Designing a minibinder against a Rhizobium WYL domain-containing protein

A site built mostly from loops asks a binder to meet several kinds of chemistry at once. On this WYL domain-containing protein from Rhizobium, aromatic side chains lay close to acidic and basic ones and to exposed backbone groups, so covering the rings risked stranding a charge or a hydrogen-bonding partner. Every structure and effect on binding described here came from a predictive model's assessment of the interface, and none was measured.

Target sequence: MMLGLSLSLTNTALLNHGVHRPAPPVLITQAIQNRCRITCKINGKASVLEPYALYKALDETFLNAVVVYSEKKSLRKFQITKFAVAALSEMVVTNDNFFANWAFDVSSINPEKIIAAIELVAYS

Starting binder, 64 residues: QNFPGDFDDIFDSPEDMQMFMKMFAKMSDQDFELFMRAFGERASPKTRRRFRRRLRRLFRRAKA

Modelled complex:
């Protein structure tokens, strides 16, 4: 009874907003597929990420990404860093496309656990 | 693939130039502009001065 009323009120509030906001893994998947930078907060620090791989491990979801800005400081090194998606807040997918670094190697991730990853063209 | 990951680690060797030629031949103009933006943002001033014109020339040759 109380649960049923609460669910009804929740549904009405969502309808009155008129917008469904995608969950973070959906946003990150779109950013990976379109090679778009993400803005977010990591431990309260405003950051810009280039997302490379989204995957599951041990009931958690992780993002391997390059931090290009932290607190408006530019970071030049290509360095893939692993983030728990749950530790990322205020996520926005930007329209700023990035060049996917050819040095990216997804082989360390169990392919059965990959949700999305940058796909590089093979060169010989 | 032999790309070193950081632009400051580019070697001016025939092997590196062959790698760039192969990669550039498969790129659109838009992809190359994104590559050069990344190069301009990430490479040191010394590396930019040394390779900027070379990379652009190499792209034109790859598309010829």
């Amino acid at each position: 009874m109380m649960l049923g009323l609460s669910l009804s009120l929740t549904n009405t509030a969502l309808l009155n907003h008129g917008v469904h906001r995608p969950a973070p893994p959906v946003l990150i998947t779109q950013a990976i597929q379109n090679r778009c930078r993400i803005t977010c907060k990591i431990n309260g620090k405003a950051s810009v990420l280039e997302p490379y791989a989204l995957y599951k491990a041990l009931d958690e979801t992780f993002l391997n990404a390059v931090v290009v800005y932290s607190e408006k400081k530019s970071l030049r090194k290509f360095q893939i860093t692993k983030f728990a998606v749950a530790a990322l807040s205020e996520m926005v997918v930007t329209n700023d496309n990035f060049f996917a670094n050819w040095a990216f190697d997804v082989s360390s991730i169990n392919p059965e656990k990959i949700i999305a990853a940058i796909e590089l063209v093979a060169y010989s | 693939q032999n790309f070193p990951g950081d632009f400051d680690d580019i070697f001016d060797s025939p092997e590196d130039m062959q790698m760039f030629m192969k990669m550039f031949a498969k790129m659109s103009d838009q992809d190359f502009e994104l590559f050069m933006r990344a190069f301009g943002e990430r490479a040191s001033p010394k590396t930019r001065r040394r390779f900027r014109r070379r990379l652009r020339r190499l792209f034109r040759r790859a598309k010829a």

The starting binder had an N-terminal loop and three helices. The loop and first helix lay against the target's W102, with the helix also reaching Y123. The second helix covered the target's F99 and ran on toward its R37, E50 and R76. Each mutant was made from the current lead, initially this design, and compared with it.

The edit F to L at binder position 35 made the modelled interaction much weaker. F35, in the second helix, had packed against the target's F99 and W102, and the mutant could not be placed on the target with confidence. Leucine is hydrophobic but smaller and not flat, so it probably could not fill the space between those rings.

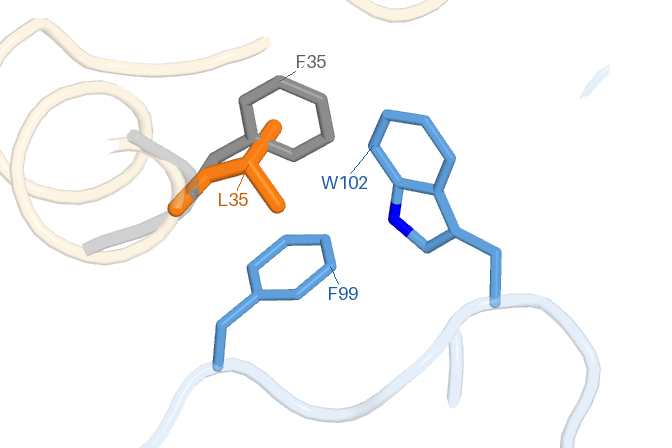
F to L at position 35, overlaid on the earlier pose, with the old side chain in gray, the new one in orange and the target's F99 and W102 in blue. The close-ups each come from a single predicted structure, whose polar contacts are dashed; some don't hold up in repeat predictions, and the text doesn't count them.

With R to D at position 42, the modelled interaction weakened. This second-helix arginine had formed a salt bridge with the target's E50 and rested against R76, despite the like charge of the target's R37 nearby. No reliable binding mode emerged for the mutant. A short, negative aspartate would forfeit that packing and could repel E50.

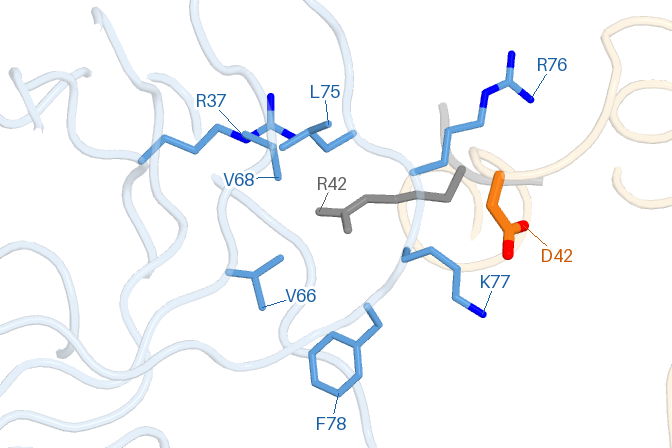
R to D at position 42, overlaid on the earlier pose, with target residues including R37, R76 and F78.

One mutant combined K to P at position 22, A to I at position 38 and E to Q at position 41, and its modelled interaction was far weaker, with an uncertain placement. K22 had hydrogen-bonded to the backbone of the target's S124, A38 had touched F99, and E41 had paired with the target's R37. Proline could disrupt the first helix, isoleucine could crowd F99, and glutamine removes a charge, but their effects could not be separated.

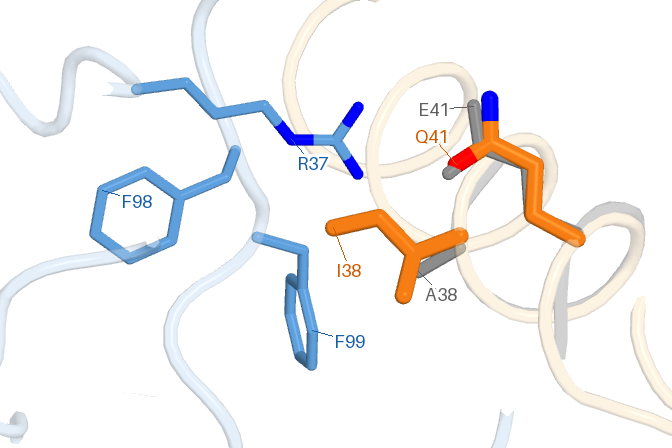
A to I at position 38 and E to Q at position 41, overlaid on the earlier pose, with the target's R37, F98 and F99.

Changing G to A at position 40 left the modelled interaction about the same. Neither residue made lasting contact with the target from this spot in the second helix. Binder E41 gained a hydrogen bond to the target's Y69, while contacts with N101, A122 and R76 lapsed. The edit was not kept.

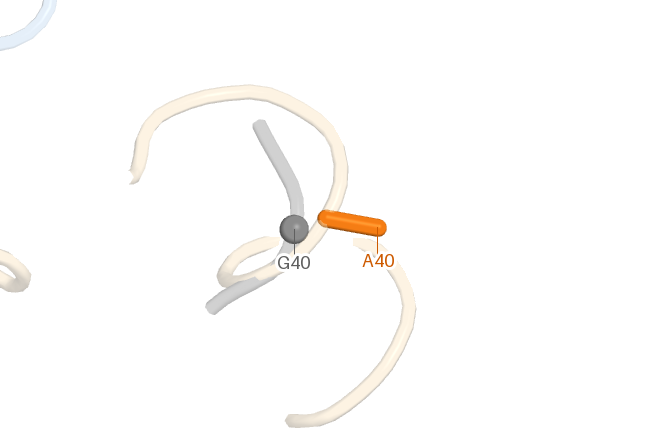
G to A at position 40, with no target residue close enough to be drawn.

A to E at position 38 greatly weakened the modelled interaction, leaving no dependable pose. Alanine's methyl group had sat against the target's F99. Glutamate brought bulk and charge to that nonpolar contact, and since the isoleucine mutant had also fared badly, limited room was a plausible explanation.

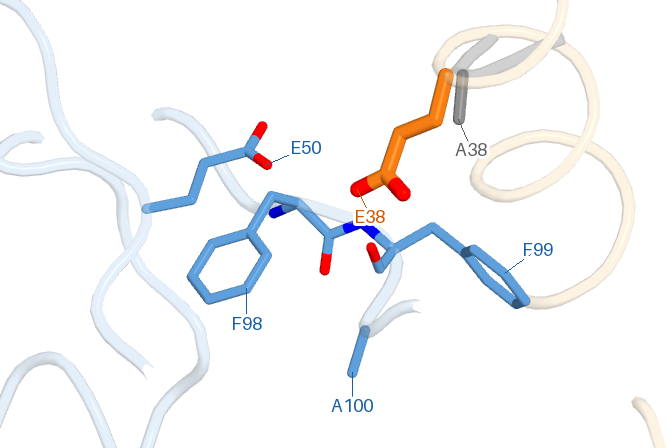
A to E at position 38, overlaid on the earlier pose, with the target's E50, F98, F99 and A100.

The modelled interaction was much weaker after F to Q at position 35. A polar amide replaced the ring that had met the target's F99 and W102, and the complex became uncertain. Taken with the leucine result, this suggested a need for a large aromatic surface here.

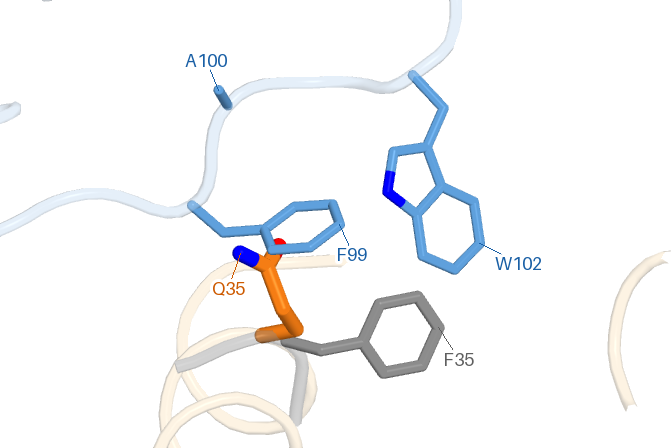
F to Q at position 35, overlaid on the earlier pose, with the target's F99, A100 and W102.

Replacing A with H at position 43 gave a weaker modelled interaction and no trustworthy placement. A43, in the loop after the second helix, had hydrogen-bonded to the target's R76 through its backbone. Histidine has the same backbone groups, so any harm probably came from its bulk or its effect on the loop's shape.

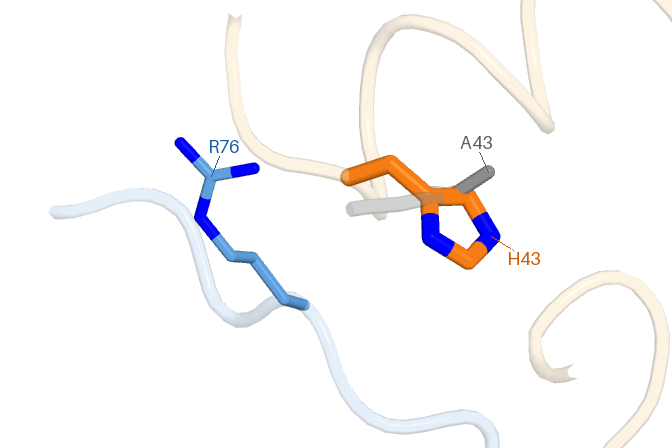
A to H at position 43, with the target's R76.

Together, G to P at position 5, F to P at position 7 and R to E at position 54 weakened the modelled interaction. The backbone of G5 had bonded to the target's N101, whereas F7 in the same loop and R54 in the third helix had no persistent target contacts. The mutant's pose was too uncertain to interpret, and no single edit could be blamed.

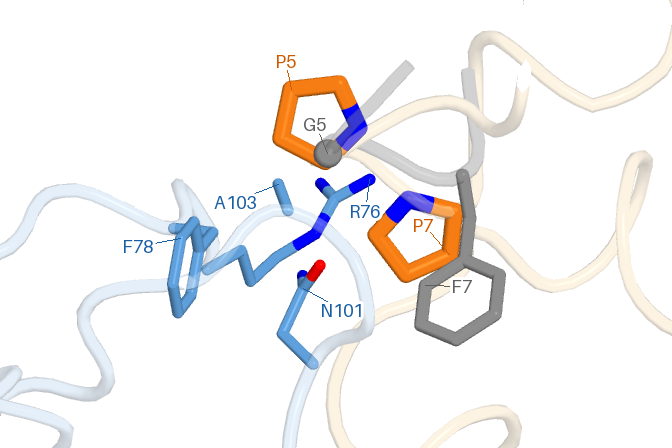
G to P at position 5 and F to P at position 7, with the target's R76, F78, N101 and A103.

M to W at position 27 made little difference to the modelled interaction. From the loop between the first two helices, methionine had touched the target's F99 and W102, while tryptophan touched F99 and Y123. Binder F7 came onto W102, but F3 left the target and K26 lost its bond to A122. The larger ring apparently only traded contacts, and it was not kept.

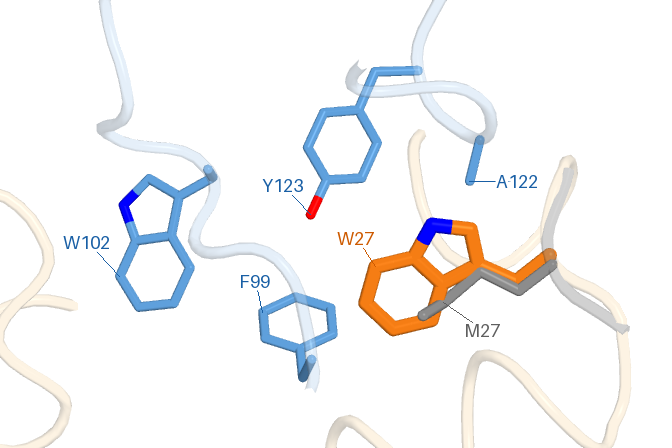
M to W at position 27, with the target's F99, W102, A122 and Y123.

After K to Q at position 26, the modelled interaction was essentially unchanged. This first-helix lysine had bonded to the backbone of the target's A122 and lain against Y123, while glutamine only grazed that stretch. Elsewhere, a bond to the target's N97 appeared and the one from binder A43 to R76 disappeared. Lysine's contacts seemed dispensable, but the current lead stayed as it was.

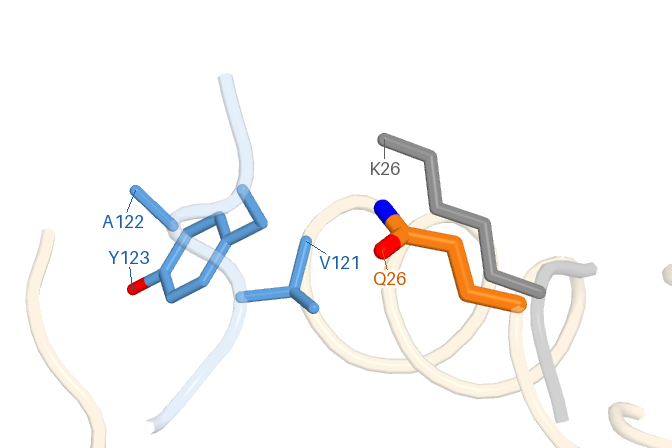
K to Q at position 26, with the target's V121, A122 and Y123.

R to K at binder position 37 strengthened the modelled interaction, and this mutant became the current lead. Both residues formed a salt bridge from the second helix to the target's D96. Lysine's compact charged tip may have fitted better, but the contacts did not explain the gain, as the only other change was the loss of binder A43's bond to R76.

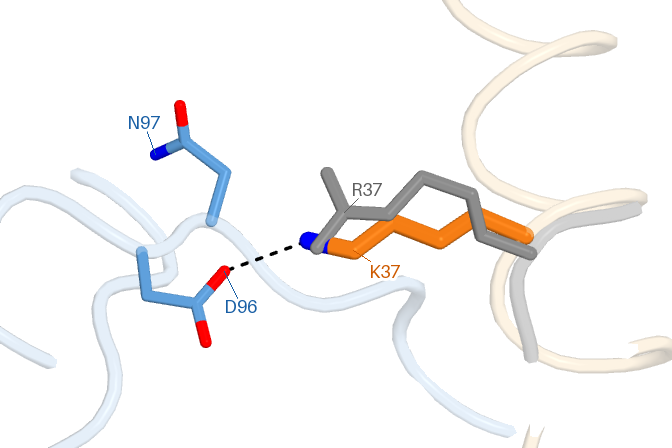
R to K at position 37, with the target's D96 and N97.

G to P at position 5, now without accompanying edits, made the modelled interaction stronger and was carried forward alongside K37. Proline kept glycine's backbone hydrogen bond to the target's N101 and added packing against F78. Around the target's W102, the binder's P4 gained a backbone bond, and F7 and I10 moved in as F3 and M23 withdrew. Proline restricts backbone motion and may have held the loop in a suitable shape. The earlier loss with P5 therefore probably came from its companion edits, although that mutant also lacked K37.

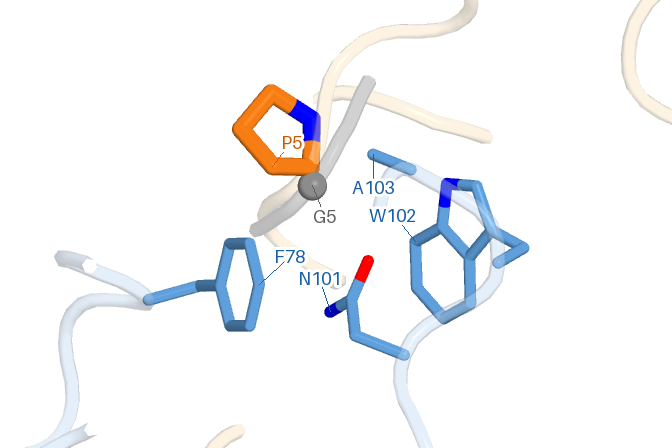
G to P at position 5, with the target's F78, N101, W102 and A103.

A much weaker modelled interaction followed M to L at position 19. In the current lead, this first-helix methionine lay against the target's W102 and Y123, and leucine held on to neither. Binder F3, M23 and F35 picked up contact with W102, but M23 left F99. Methionine's long, flexible chain seemed to reach where branched leucine could not.

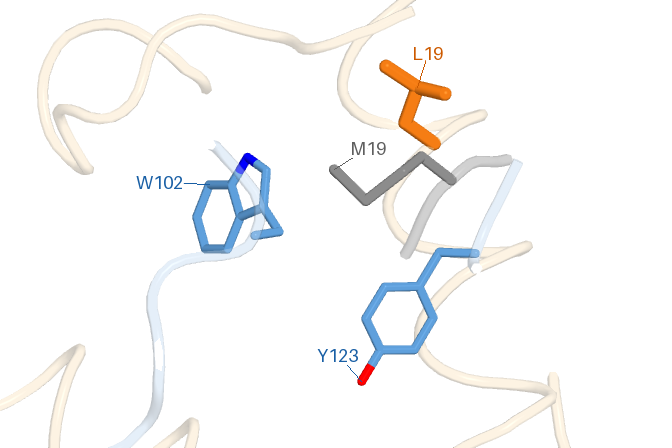
M to L at position 19, with the target's W102 and Y123.

With A to Q at position 43, the modelled interaction became far weaker and the binder's position uncertain. Alanine's backbone bond to the target's R76 had reappeared in the current lead. Because K37 had brought a gain without that bond, the histidine and glutamine results pointed more toward a loop that suited a small side chain.

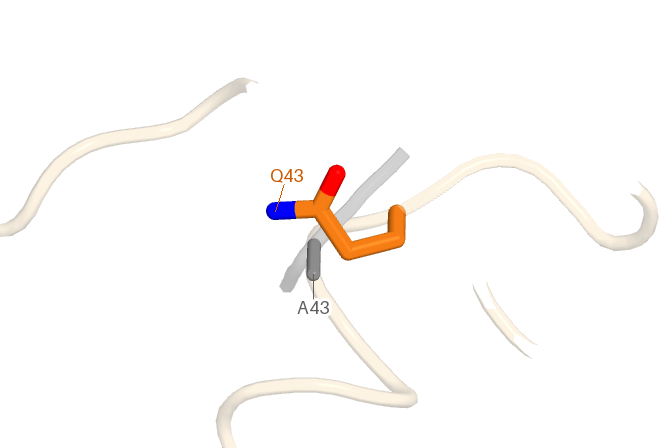
A to Q at position 43, with no target residue close enough to be drawn.

K to F at position 22 sharply weakened the modelled interaction, and no credible pose was found. Lysine had only brushed the target's Y123 and S124 in the current lead, so lost contacts did not account for the result. A rigid hydrophobic ring may have been ill suited to this edge of the interface.

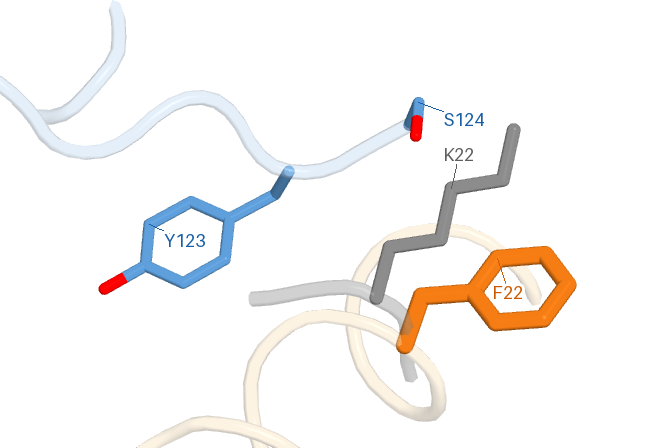
K to F at position 22, with the target's Y123 and S124.

Changing D to S at position 6 left the modelled interaction much weaker. Aspartate had hydrogen-bonded to the backbone of the target's F78, while serine made no stable contact. The neighboring P4 and P5 also lost their hold on W102, F78 and N101, which new packing by M23 and K26 did not offset. Aspartate probably helped position the whole N-terminal loop.

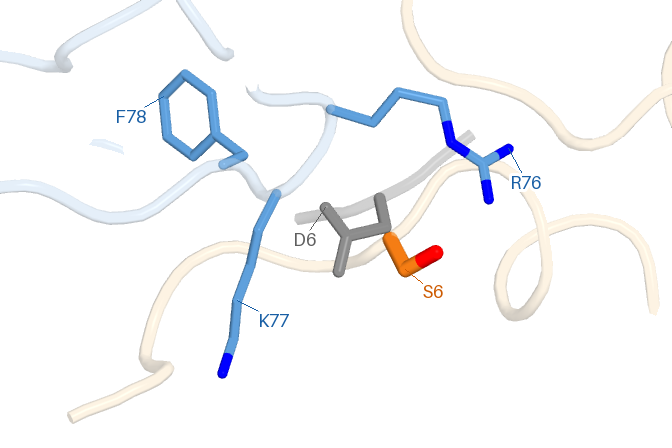
D to S at position 6, with the target's R76, K77 and F78.

The combination of F to Y at position 7, D to G at position 16 and D to E at position 31 made the modelled interaction much stronger, and it became the current lead. Tyrosine packed against the target's W102 as phenylalanine had. Position 16 in the first helix stayed clear of the target, and position 31 in the second still only skimmed F99. Binder K22 and K26 settled against Y123, and R42 gained a bond to the backbone of R76. D6 lost its bond to F78, so that bond alone was unlikely to explain the serine result. The gain could not be assigned to any one edit.

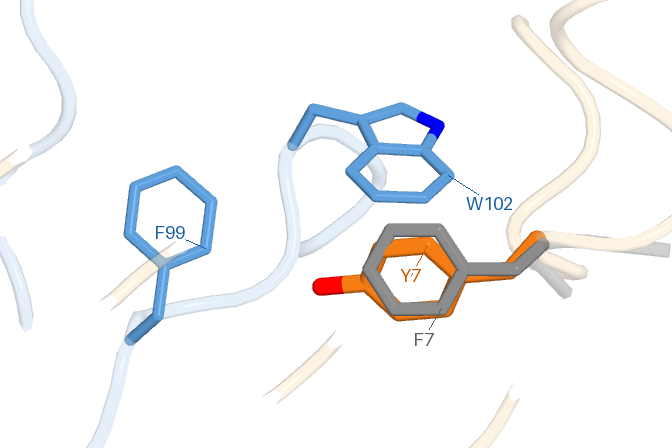
F to Y at position 7, with the target's F99 and W102.

That mutant was the best overall, carrying P5, Y7, G16, E31 and K37. Its interface was confidently predicted, and its modelled interaction was much stronger than that of the starting binder.

Final sequence: QNFPPDYDDIFDSPEGMQMFMKMFAKMSDQEFELFMKAFGERASPKTRRRFRRRLRRLFRRAKA

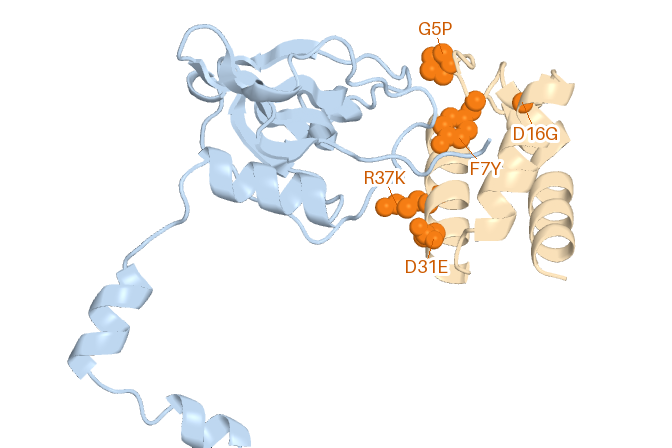
The final complex, with the target in pale blue, the binder in pale orange and side chains that differ from the start as orange spheres.

The predictions favored a binder that covered the target's aromatic residues with well-fitted hydrophobic side chains. Binder Y7, I10, M19 and F20 surrounded W102, while M23, M27, L34 and F35 covered F99. Position 35 did best with its aromatic ring and position 19 with flexible methionine. In the N-terminal loop, the predictions favored proline at 5, against the target's F78 and N101, with aspartate beside it at 6. Around the edge, they favored lysine at 37 facing the target's D96 and arginine at 42 facing E50, while E41 paired with the target's R37. Positions 26, 27 and 40 tolerated the edits tried. The predictions argued against leucine at 19 or 35, glutamine at 35, serine at 6, phenylalanine at 22, an acidic residue at 42, and side chains larger than alanine at 38 or 43.